An arginine at the end of a helix stands out in this site, ringed by acidic and aromatic side chains from the starting antibody. It belongs to the target, a TrpR-like protein of the YerC/YecD family from the Microgenomates group.

Target sequence: MRTSDRKLNPSLKKQVRKTFAQAIADLRDVDEAEKFLSDFFTASEYEVYTKRLAISYWLKRGRSYHNIRENIKVSSATIASVQEMMKKDGFKLIIKKIEAEEWASQWSEKIKKFIK

Starting antibody Fv: VH: QVHLEESGGGLVKPGGSLRLSCVASGFNFSSADMSWIRQAPGKGLEWLSYIFHLFPLISNADSMKGRFTISRDNARSSLYLQVHSLRVEDTAVYYCAREIYSGGTGTDSIYHWGQGTLVTVSS VL: QSALTQPPSASGTPGQRVTISCSGSSSSSSYSSVHWYQQLPGTAPKLLIYSNNNRPSGVPDRFSGSRSGTSASLAISGLRSEDEADYYCAAWDSSLDAWVFGTGTKVTVL

Backbone model:
């Protein structure tokens, strides 16, 4: 239940947000991050975030709202909202990291030889 | 070396069905976006279907919807195209292709091609 | 399927420069970057140019690409007999949710 006109102290609210950001930055690898994401967020929250990521990926790859709706149950309003979010610096940052990982994955056979 | 090998083509009567297969090697198949393209004898190239590796969205050419189904089996490094209700006009060489997303240019390209498998539809 | 329009043929003598145009019927906002393919007789297509003007490893620098608005161009400088092939442009068309290939250009070396 969301209620409440109770407010966190502005200074405490800022500190809590910074602490949360620091905790995320301190995650060591994918296994640890997956455990955090699956346990800290509700199933509903995690679904929303994973859908947001998928929609942003497909939009970045030039797919239409129609093509996206054919593959996943979302509204055009949801897709439009994600498209606006993609203009923000923090969103662009995560997309750049995904693109870098995707590049490495496309050539992973060569990388695996060197990492052994 | 990247290698794509199509199979499953052959002679089939109108109304028949085929399952085309493409076995991939020399790259991480589970991280690859894949397409099917065909070329009728003496004609140009026609894209049929695409499947992304990450959040596997499928895109199909409108002319092929309802008759063609693309799928993949990452454990076997294999791409498939199920084709139903074949017509004489479906006679073509069918190519499996790997797409590469270039982050620097922000674009996809149909990059590596197999040798093709011939499908002949004739009564 | 909507097509990117190419001249049906182009020719030149060895050493000459040959250009092939590729133009769409829609605005540039519906087409992606343009890619170019070479198809030697009896073989599968091979990528020559991706994203308008980039060469994959192994493609000679006498092949170059450019784009202006809704038109793209492939140039072959220092034409050689081994360049005799069919050439196709391609782009993703967001209005169709489809890859679109050009009509093809047969290059003949005289």
């Amino acid at each position: 239940m969301r209620t409440s006109d109770r407010k966190l102290n502005p200074s405490l609210k800022k500190q809590v947000r910074k602490t949360f950001a620091q905790a995320i930055a301190d995650l060591r690898d994918v296994d640890e991050a997956e455990k955090f994401l699956s346990d800290f967020f509700t199933a509903s929250e995690y679904e929303v975030y994973t859908k947001r990521l998928a929609i942003s990926y497909w939009l970045k790859r030039g797919r239409s709202y129609h093509n996206i709706r054919e593959n996943i149950k979302v509204s055009s309003a949801t897709i439009a909202s994600v498209q606006e979010m993609m203009k923000k610096d923090g969103f662009k940052l995560i997309i750049k990291k995904i693109e870098a990982e995707e590049w490495a994955s496309q050539w992973s056979e060569k990388i695996k030889k060197f990492i052994k | 070396q990247v290698h794509l090998e199509e199979s499953g083509g052959g002679l089939v009567k109108p109304g028949g069905s085929l399952r085309l297969s493409c076995v991939a090697s020399g790259f991480n198949f589970s991280s690859a976006d894949m397409s099917w393209i065909r070329q009728a004898p003496g004609k140009g190239l026609e894209w049929l279907s695409y499947i992304f590796h990450l959040f596997p969205l499928i895109s199909n050419a409108d002319s092929m919807k309802g008759r063609f189904t693309i799928s993949r089996d990452n454990a076997r490094s294999s791409l498939y195209l199920q084709v139903h209700s074949l017509r004489v006009e479906d006679t073509a060489v069918y190519y499996c292709a790997r797409e590469i997303y270039s982050g620097g240019t922000g674009t996809d390209s149909i990059y590596h091609w197999g040798q093709g498998t011939l499908v002949t539809v004739s009564s | 399927q909507s097509a990117l329009t190419q001249p049906p043929s182009a020719s030149g003598t060895p050493g000459q420069r040959v250009t092939i145009s590729c133009s769409g019927s829609s605005s540039s906002s519906s087409y992606s970057s343009v890619h170019w393919y070479q198809q030697l007789p009896g073989t599968a297509p091979k990528l020559l140019i991706y994203s308008n003007n980039n060469r994959p490893s192994g493609v000679p620098d006498r092949f170059s690409g450019s784009r202006s608005g809704t038109s793209a161009s492939l140039a072959i400088s220092g034409l050689r007999s081994e360049d005799e092939a069919d050439y196709y442009c391609a782009a993703w068309d967001s209005s169709l949710d489809a890859w679109v290939f050009g009509t093809g250009t047969k290059v003949t070396v005289l």

All structures and binding effects here come from computer prediction, not laboratory measurement. Numbering is sequential along each chain. Antibody residues are marked VH or VL, and unmarked residues are the target's.

The arginine is Arg61. Beside it, the antibody's CDR-H2 loop lies across Tyr57, Trp58 and neighboring helical residues, while CDR-H3 reaches toward Glu99 and Gln106. CDR-L3 meets the target's loop from Gly62 to Ser64. Each round mutates the incumbent, the best design so far, and is judged against it.

## Round 1: VH 100 and 101

With asparagine in place of VH Ile100 and tryptophan in place of VH Tyr101, predicted binding is reduced. The isoleucine rests against Trp107. The tyrosine lies against Arg61 and Glu99, hydrogen-bonds to Glu99, and reaches Gln106 through its backbone. The variant cannot be placed reliably on the target. Losing either the nonpolar side chain or the hydroxyl could be responsible.

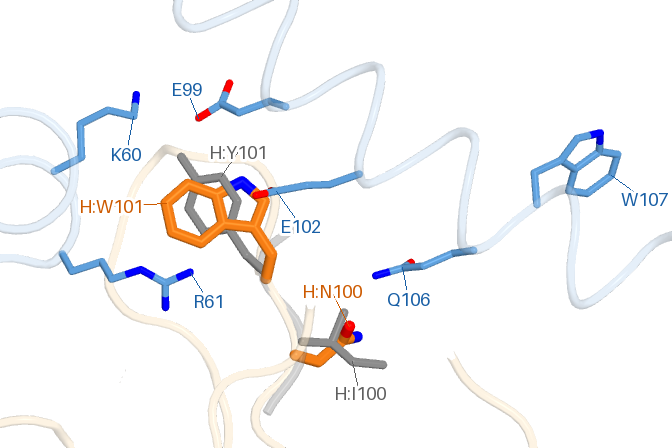
VH Ile100 to asparagine and VH Tyr101 to tryptophan near Arg61, Glu99 and Trp107, with old side chains gray, new ones orange and target residues blue. Throughout, dashed lines are the polar contacts of just the one model drawn; the text follows the consensus of the predictions, so the two can differ.

## Round 2: VH 58

Leucine in place of VH Ile58 is predicted to be neutral. Both residues hydrogen-bond to Asn67 and Asn71 through the backbone, which probably explains the tolerance. Next door, VH Ser59 loses its hydrogen bond to Asn67 at no evident cost. The incumbent stays.

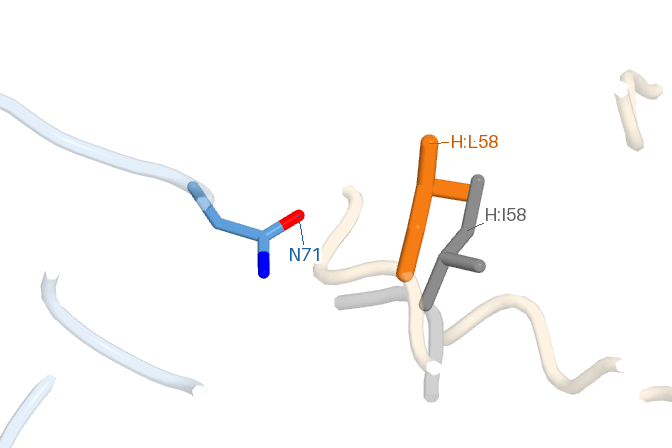
VH Ile58 to leucine, beside Asn71.

## Round 3: VH 31 and 100

Threonine in place of VH Ser31, together with valine in place of VH Ile100, lowers predicted affinity. The original residues touch Ser105 and Trp107, respectively. One mutation adds a methyl group and the other removes one, yet the variant has no dependable modelled position, so the cause remains open.

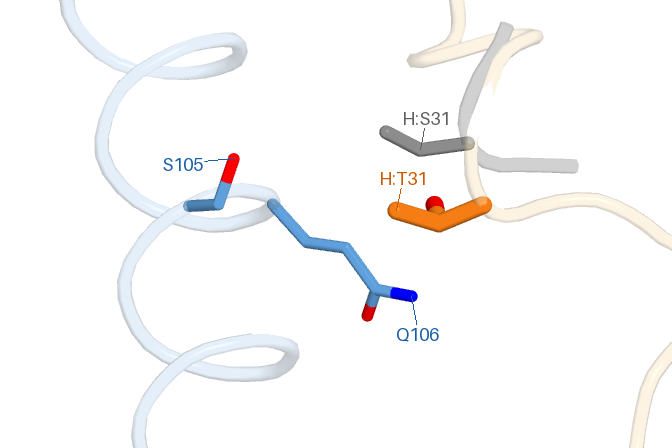
VH Ser31 to threonine, near Ser105 and Gln106.

## Round 4: VH 108 and VL 92

Serine goes in place of VH Asp108 and glutamine in place of VL Trp92, and predicted binding is improved. The aspartate's salt bridge to Arg61 dwindles to a faint contact. The tryptophan hydrogen-bonds to the Gly62 backbone and leans on Arg63, whereas glutamine only grazes Arg63. VH Ser59 also loses its bond to Asn67.

These losses do not explain the gain, and neither mutation can be credited alone. Both enter the new incumbent.

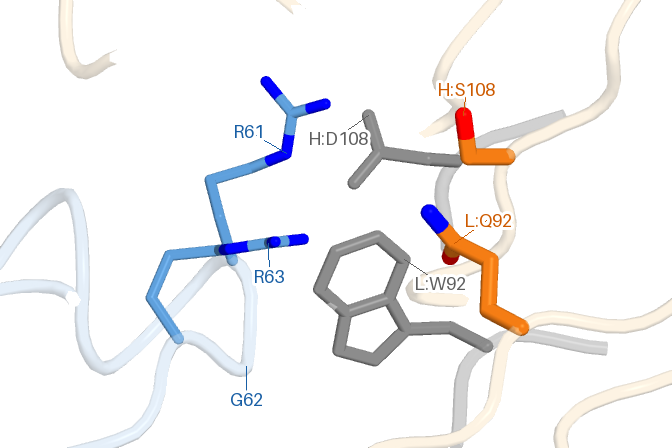
VH Asp108 to serine and VL Trp92 to glutamine, around Arg61, Gly62 and Arg63.

## Round 5: VH 59

Glutamate in place of VH Ser59 is predicted to be highly deleterious. The serine only brushes Arg63 and Asn67, and with glutamate no trustworthy complex emerges. An acid near an arginine looks attractive, but this one may be too long for the space or too costly to strip of water.

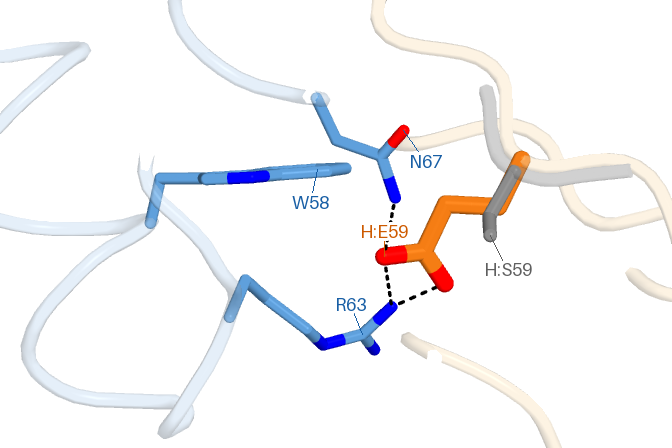
VH Ser59 to glutamate, near Trp58, Arg63 and Asn67.

## Round 6: VH 101

Predicted affinity is lower with aspartate in place of VH Tyr101. The tyrosine lies against Arg61 and makes a backbone hydrogen bond to Gln106. Aspartate hardly reaches Arg61 and lacks that bond, while VH His53 slips off Glu102. A short acid seems a poor substitute for a ring that can cover an arginine, especially with Glu99 nearby.

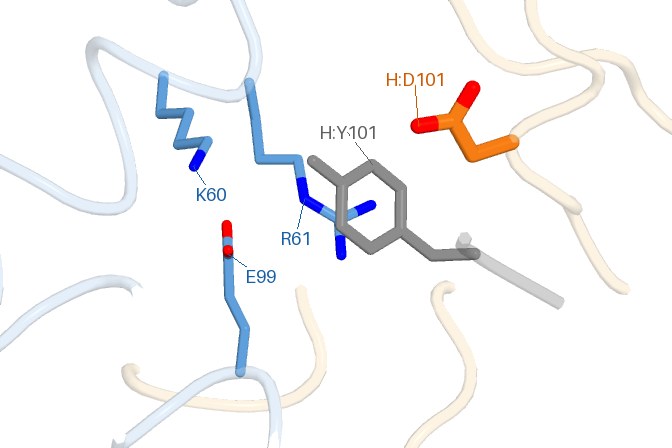
VH Tyr101 to aspartate, near Lys60, Arg61 and Glu99.

## Round 7: VH 57

Phenylalanine in place of VH Leu57 leaves predicted binding essentially unchanged. Both sit among Trp58, Arg63, Asn67, Ile68 and Asn71. Nearby, VH Phe52 loses contact with Arg63, VH His53 with Glu102, and VH Phe55 with Leu53. The pocket apparently accepts a larger hydrophobic group, though perhaps by nudging its neighbors aside. Leucine is retained.

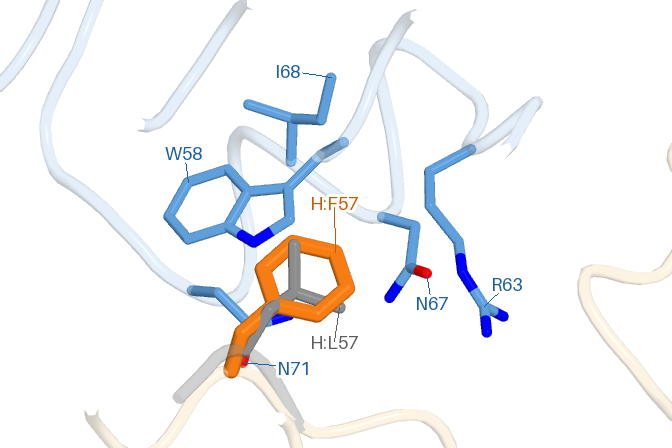
VH Leu57 to phenylalanine, among Trp58, Arg63, Asn67, Ile68 and Asn71.

## Round 8: VH 50

With valine in place of VH Tyr50, predicted affinity is much higher. The tyrosine hydrogen-bonds to Arg61, while valine makes no lasting contact with the target. VH Ser59 gains a hydrogen bond to Arg63, and VH Phe52 moves off Tyr57 and Trp58.

Removing the bulky ring may let the loop settle more comfortably, although the contacts alone do not account for so large a gain. Valine joins the incumbent.

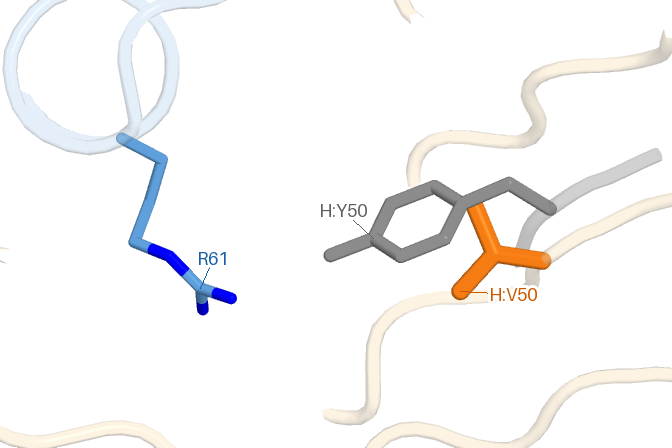
VH Tyr50 to valine, beside Arg61.

## Round 9: VH 58

Arginine in place of VH Ile58 is predicted to be harmless, with no clear gain. The backbone bonds to Asn67 and Asn71 persist. Isoleucine, leucine and arginine thus behave alike, suggesting that the target mainly uses the main chain here. The incumbent keeps isoleucine.

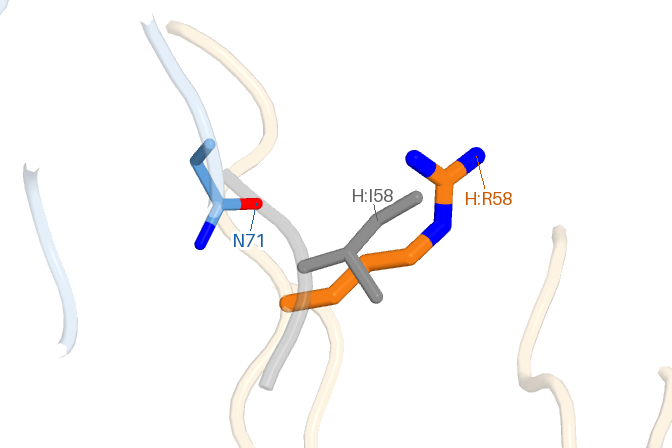
VH Ile58 to arginine, beside Asn71.

## Round 10: VH 103

Putting proline in place of VH Gly103 makes little difference to predicted binding. Glycine skims Lys60 and Glu99, whereas proline presses against Glu99 and Trp103. VH Tyr101 shifts its packing from Glu99 to Glu102, and VH Phe52 regains Trp58. The added contact brings no net benefit, and glycine stays.

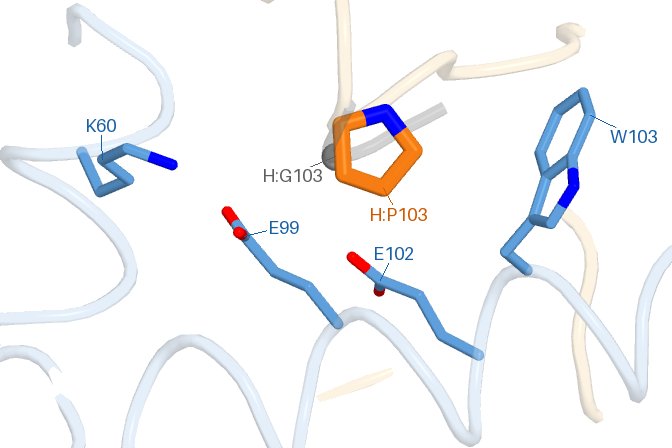
VH Gly103 to proline, near Lys60, Glu99, Glu102 and Trp103.

## Round 11: VH 103 and VL 97

Serine in place of VH Gly103, paired with tyrosine in place of VL Asp97, is predicted to be very harmful. Like glycine, the serine makes only glancing contact. The aspartate, however, forms a salt bridge with Arg63 and hydrogen-bonds to both the backbone and side chain of Ser64. Tyrosine lies along that loop and keeps a backbone bond to Arg63, but gives up those other polar links.

Elsewhere, VH Tyr101 lets go of Glu99 and VH Leu57 of Asn67, while VH Phe52 gains Tyr57. The lost carboxylate is the likelier cause, but the serine may contribute.

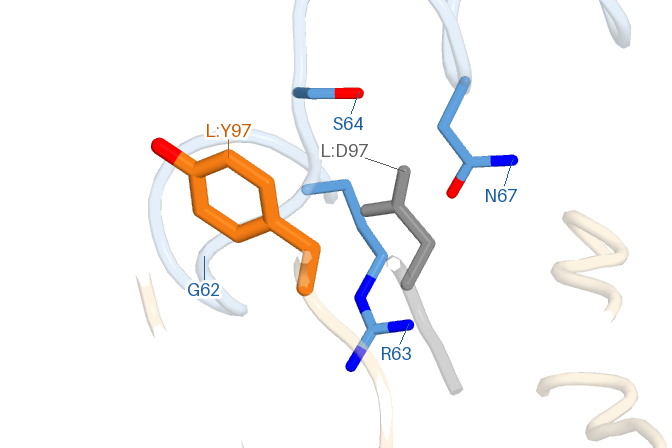
VL Asp97 to tyrosine, along Gly62, Arg63, Ser64 and Asn67.

## Round 12: VH 54 and 100

Predicted binding is sharply reduced by histidine in place of VH Leu54 and valine in place of VH Ile100. Histidine keeps the leucine's contact with Tyr57 and adds Glu102. The isoleucine only grazes Trp103 and Gln106, and valine grazes Gln106 alone. These small shifts do not explain the drop. Valine also features in round 3, but never by itself.

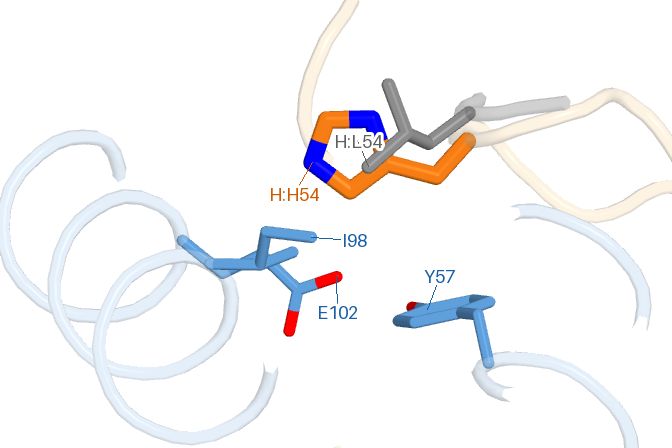
VH Leu54 to histidine, near Tyr57, Ile98 and Glu102.

## Round 13: VH 26 and 53

Histidine in place of VH Gly26 and glycine in place of VH His53 are together predicted to be beneficial. VH position 26 stays at the fringe of Glu109. At VH position 53, both the hydrogen bond and the packing with Glu102 disappear. VH Leu54 moves from Tyr57 to Glu102, VH Phe52 picks up Trp58, and VH Asp33 comes close to the like-charged Glu102.

Glycine may free CDR-H2 to fit differently, but the two mutations are not separated. Both pass into the incumbent.

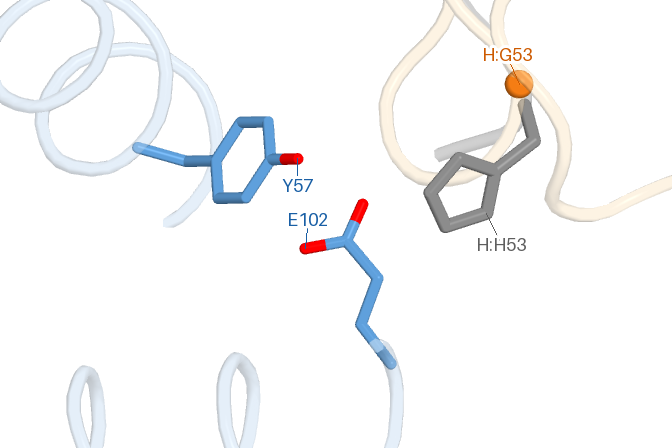
VH His53 to glycine, near Tyr57 and Glu102.

## Round 14: VH 54 and 57

Glycine in place of VH Leu54 and serine in place of VH Leu57 give far lower predicted affinity. The first leucine rests on Glu102, and the second fills the pocket between Trp58 and Ile68. Without them the model finds no convincing arrangement, plausibly because so much nonpolar surface goes at once.

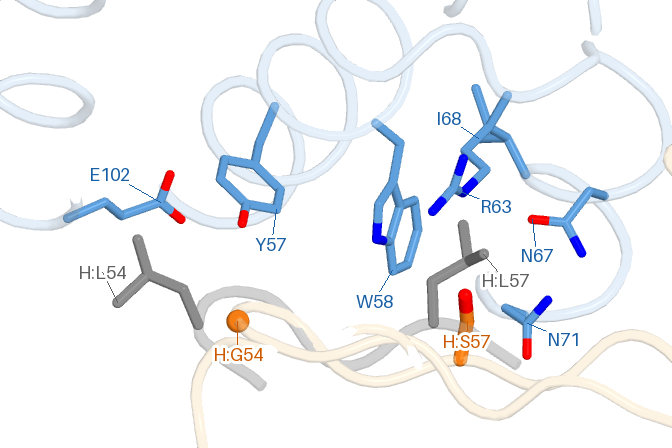
VH Leu54 to glycine and VH Leu57 to serine, with Tyr57, Trp58, Ile68 and Glu102.

## Round 15: VH 26 and 57

The combination of lysine in place of VH His26 and glutamate in place of VH Leu57 is predicted to be strongly deleterious. Again the complex is uncertain. Since the histidine scarcely meets Glu109, suspicion falls on the glutamate, which would put a charge where leucine lies against Trp58 and Ile68.

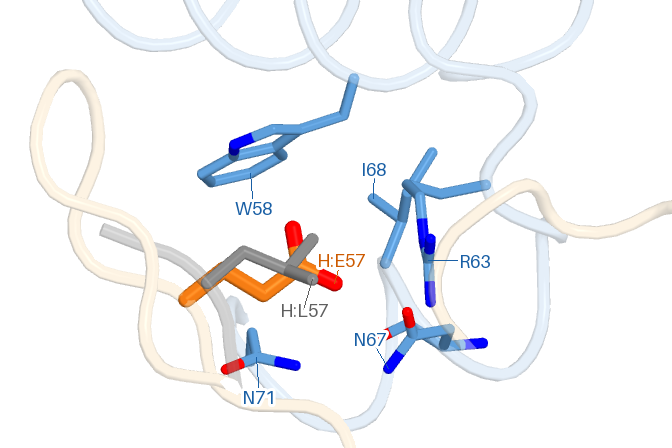
VH Leu57 to glutamate among Trp58, Arg63, Asn67, Ile68 and Asn71, with the variant overlaid on the incumbent's pose.

## Round 16: VH 52 and 57

With tyrosine in place of VH Phe52 and serine in place of VH Leu57, predicted binding is greatly reduced. Tyrosine keeps the ring's contacts with Arg61 and Arg63 but loses Trp58. Serine hydrogen-bonds to Trp58 and Arg63 and still touches Trp58 and Asn71, yet leaves Asn67 and Ile68. VH Leu54 regains Tyr57, while VH Gly103 loses a backbone bond to Lys60 and VL Asp97 its salt bridge to Arg63.

New hydrogen bonds apparently cannot replace a filled pocket, though the tyrosine may share the blame.

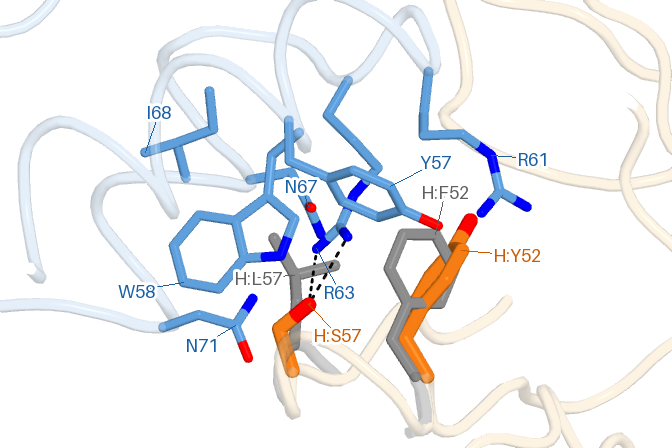
VH Phe52 to tyrosine and VH Leu57 to serine, around Trp58, Arg61, Arg63 and Ile68.

## What the target wants

The best design is the incumbent from round 13, with a confidently modelled interface and much higher predicted affinity than the start. It carries VH His26, Val50, Gly53 and Ser108, along with VL Gln92.

Final antibody Fv: VH: QVHLEESGGGLVKPGGSLRLSCVASHFNFSSADMSWIRQAPGKGLEWLSVIFGLFPLISNADSMKGRFTISRDNARSSLYLQVHSLRVEDTAVYYCAREIYSGGTGTSSIYHWGQGTLVTVSS VL: QSALTQPPSASGTPGQRVTISCSGSSSSSSYSSVHWYQQLPGTAPKLLIYSNNNRPSGVPDRFSGSRSGTSASLAISGLRSEDEADYYCAAQDSSLDAWVFGTGTKVTVL

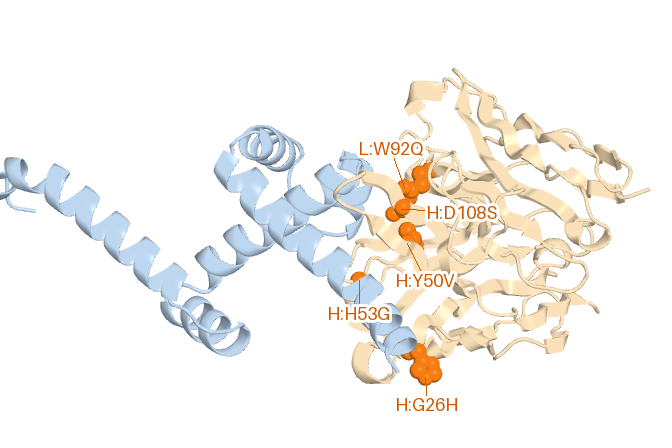
The whole final complex, with the target pale blue, the antibody pale orange and side chains that differ from the start as orange spheres.

The predictions favor a hydrophobic CDR-H2 around Trp58. VH position 57 takes leucine or phenylalanine, whereas every variant with serine or glutamate there fares badly, always alongside a second mutation. VH Phe52 covers Trp58, Arg61 and Arg63. VH Phe55, never varied, spreads across Leu53, Ala54, Tyr57, Trp58 and Ile98. VH position 58 supplies backbone bonds and tolerates quite different side chains.

Around Arg61, the predictions favor tyrosine at VH 101 and the smaller valine at VH 50. In the final model this arginine pairs with VH Asp33 and hydrogen-bonds to VH Ser108. Arg63 and Ser64 appear best served by the carboxylate of VL Asp97, with the small VH Ser59 also bonding to Arg63. The untested VH Lys65 adds a salt bridge to Glu70.

The predictions argue against glutamate at VH 59 and aspartate at VH 101, despite the neighboring arginines. They also suggest caution in replacing VH Leu54 or VH Ile100, though neither is tested alone. Finally, polar contacts need not all be preserved: each gain in predicted affinity here comes with the loss of a hydrogen bond or salt bridge.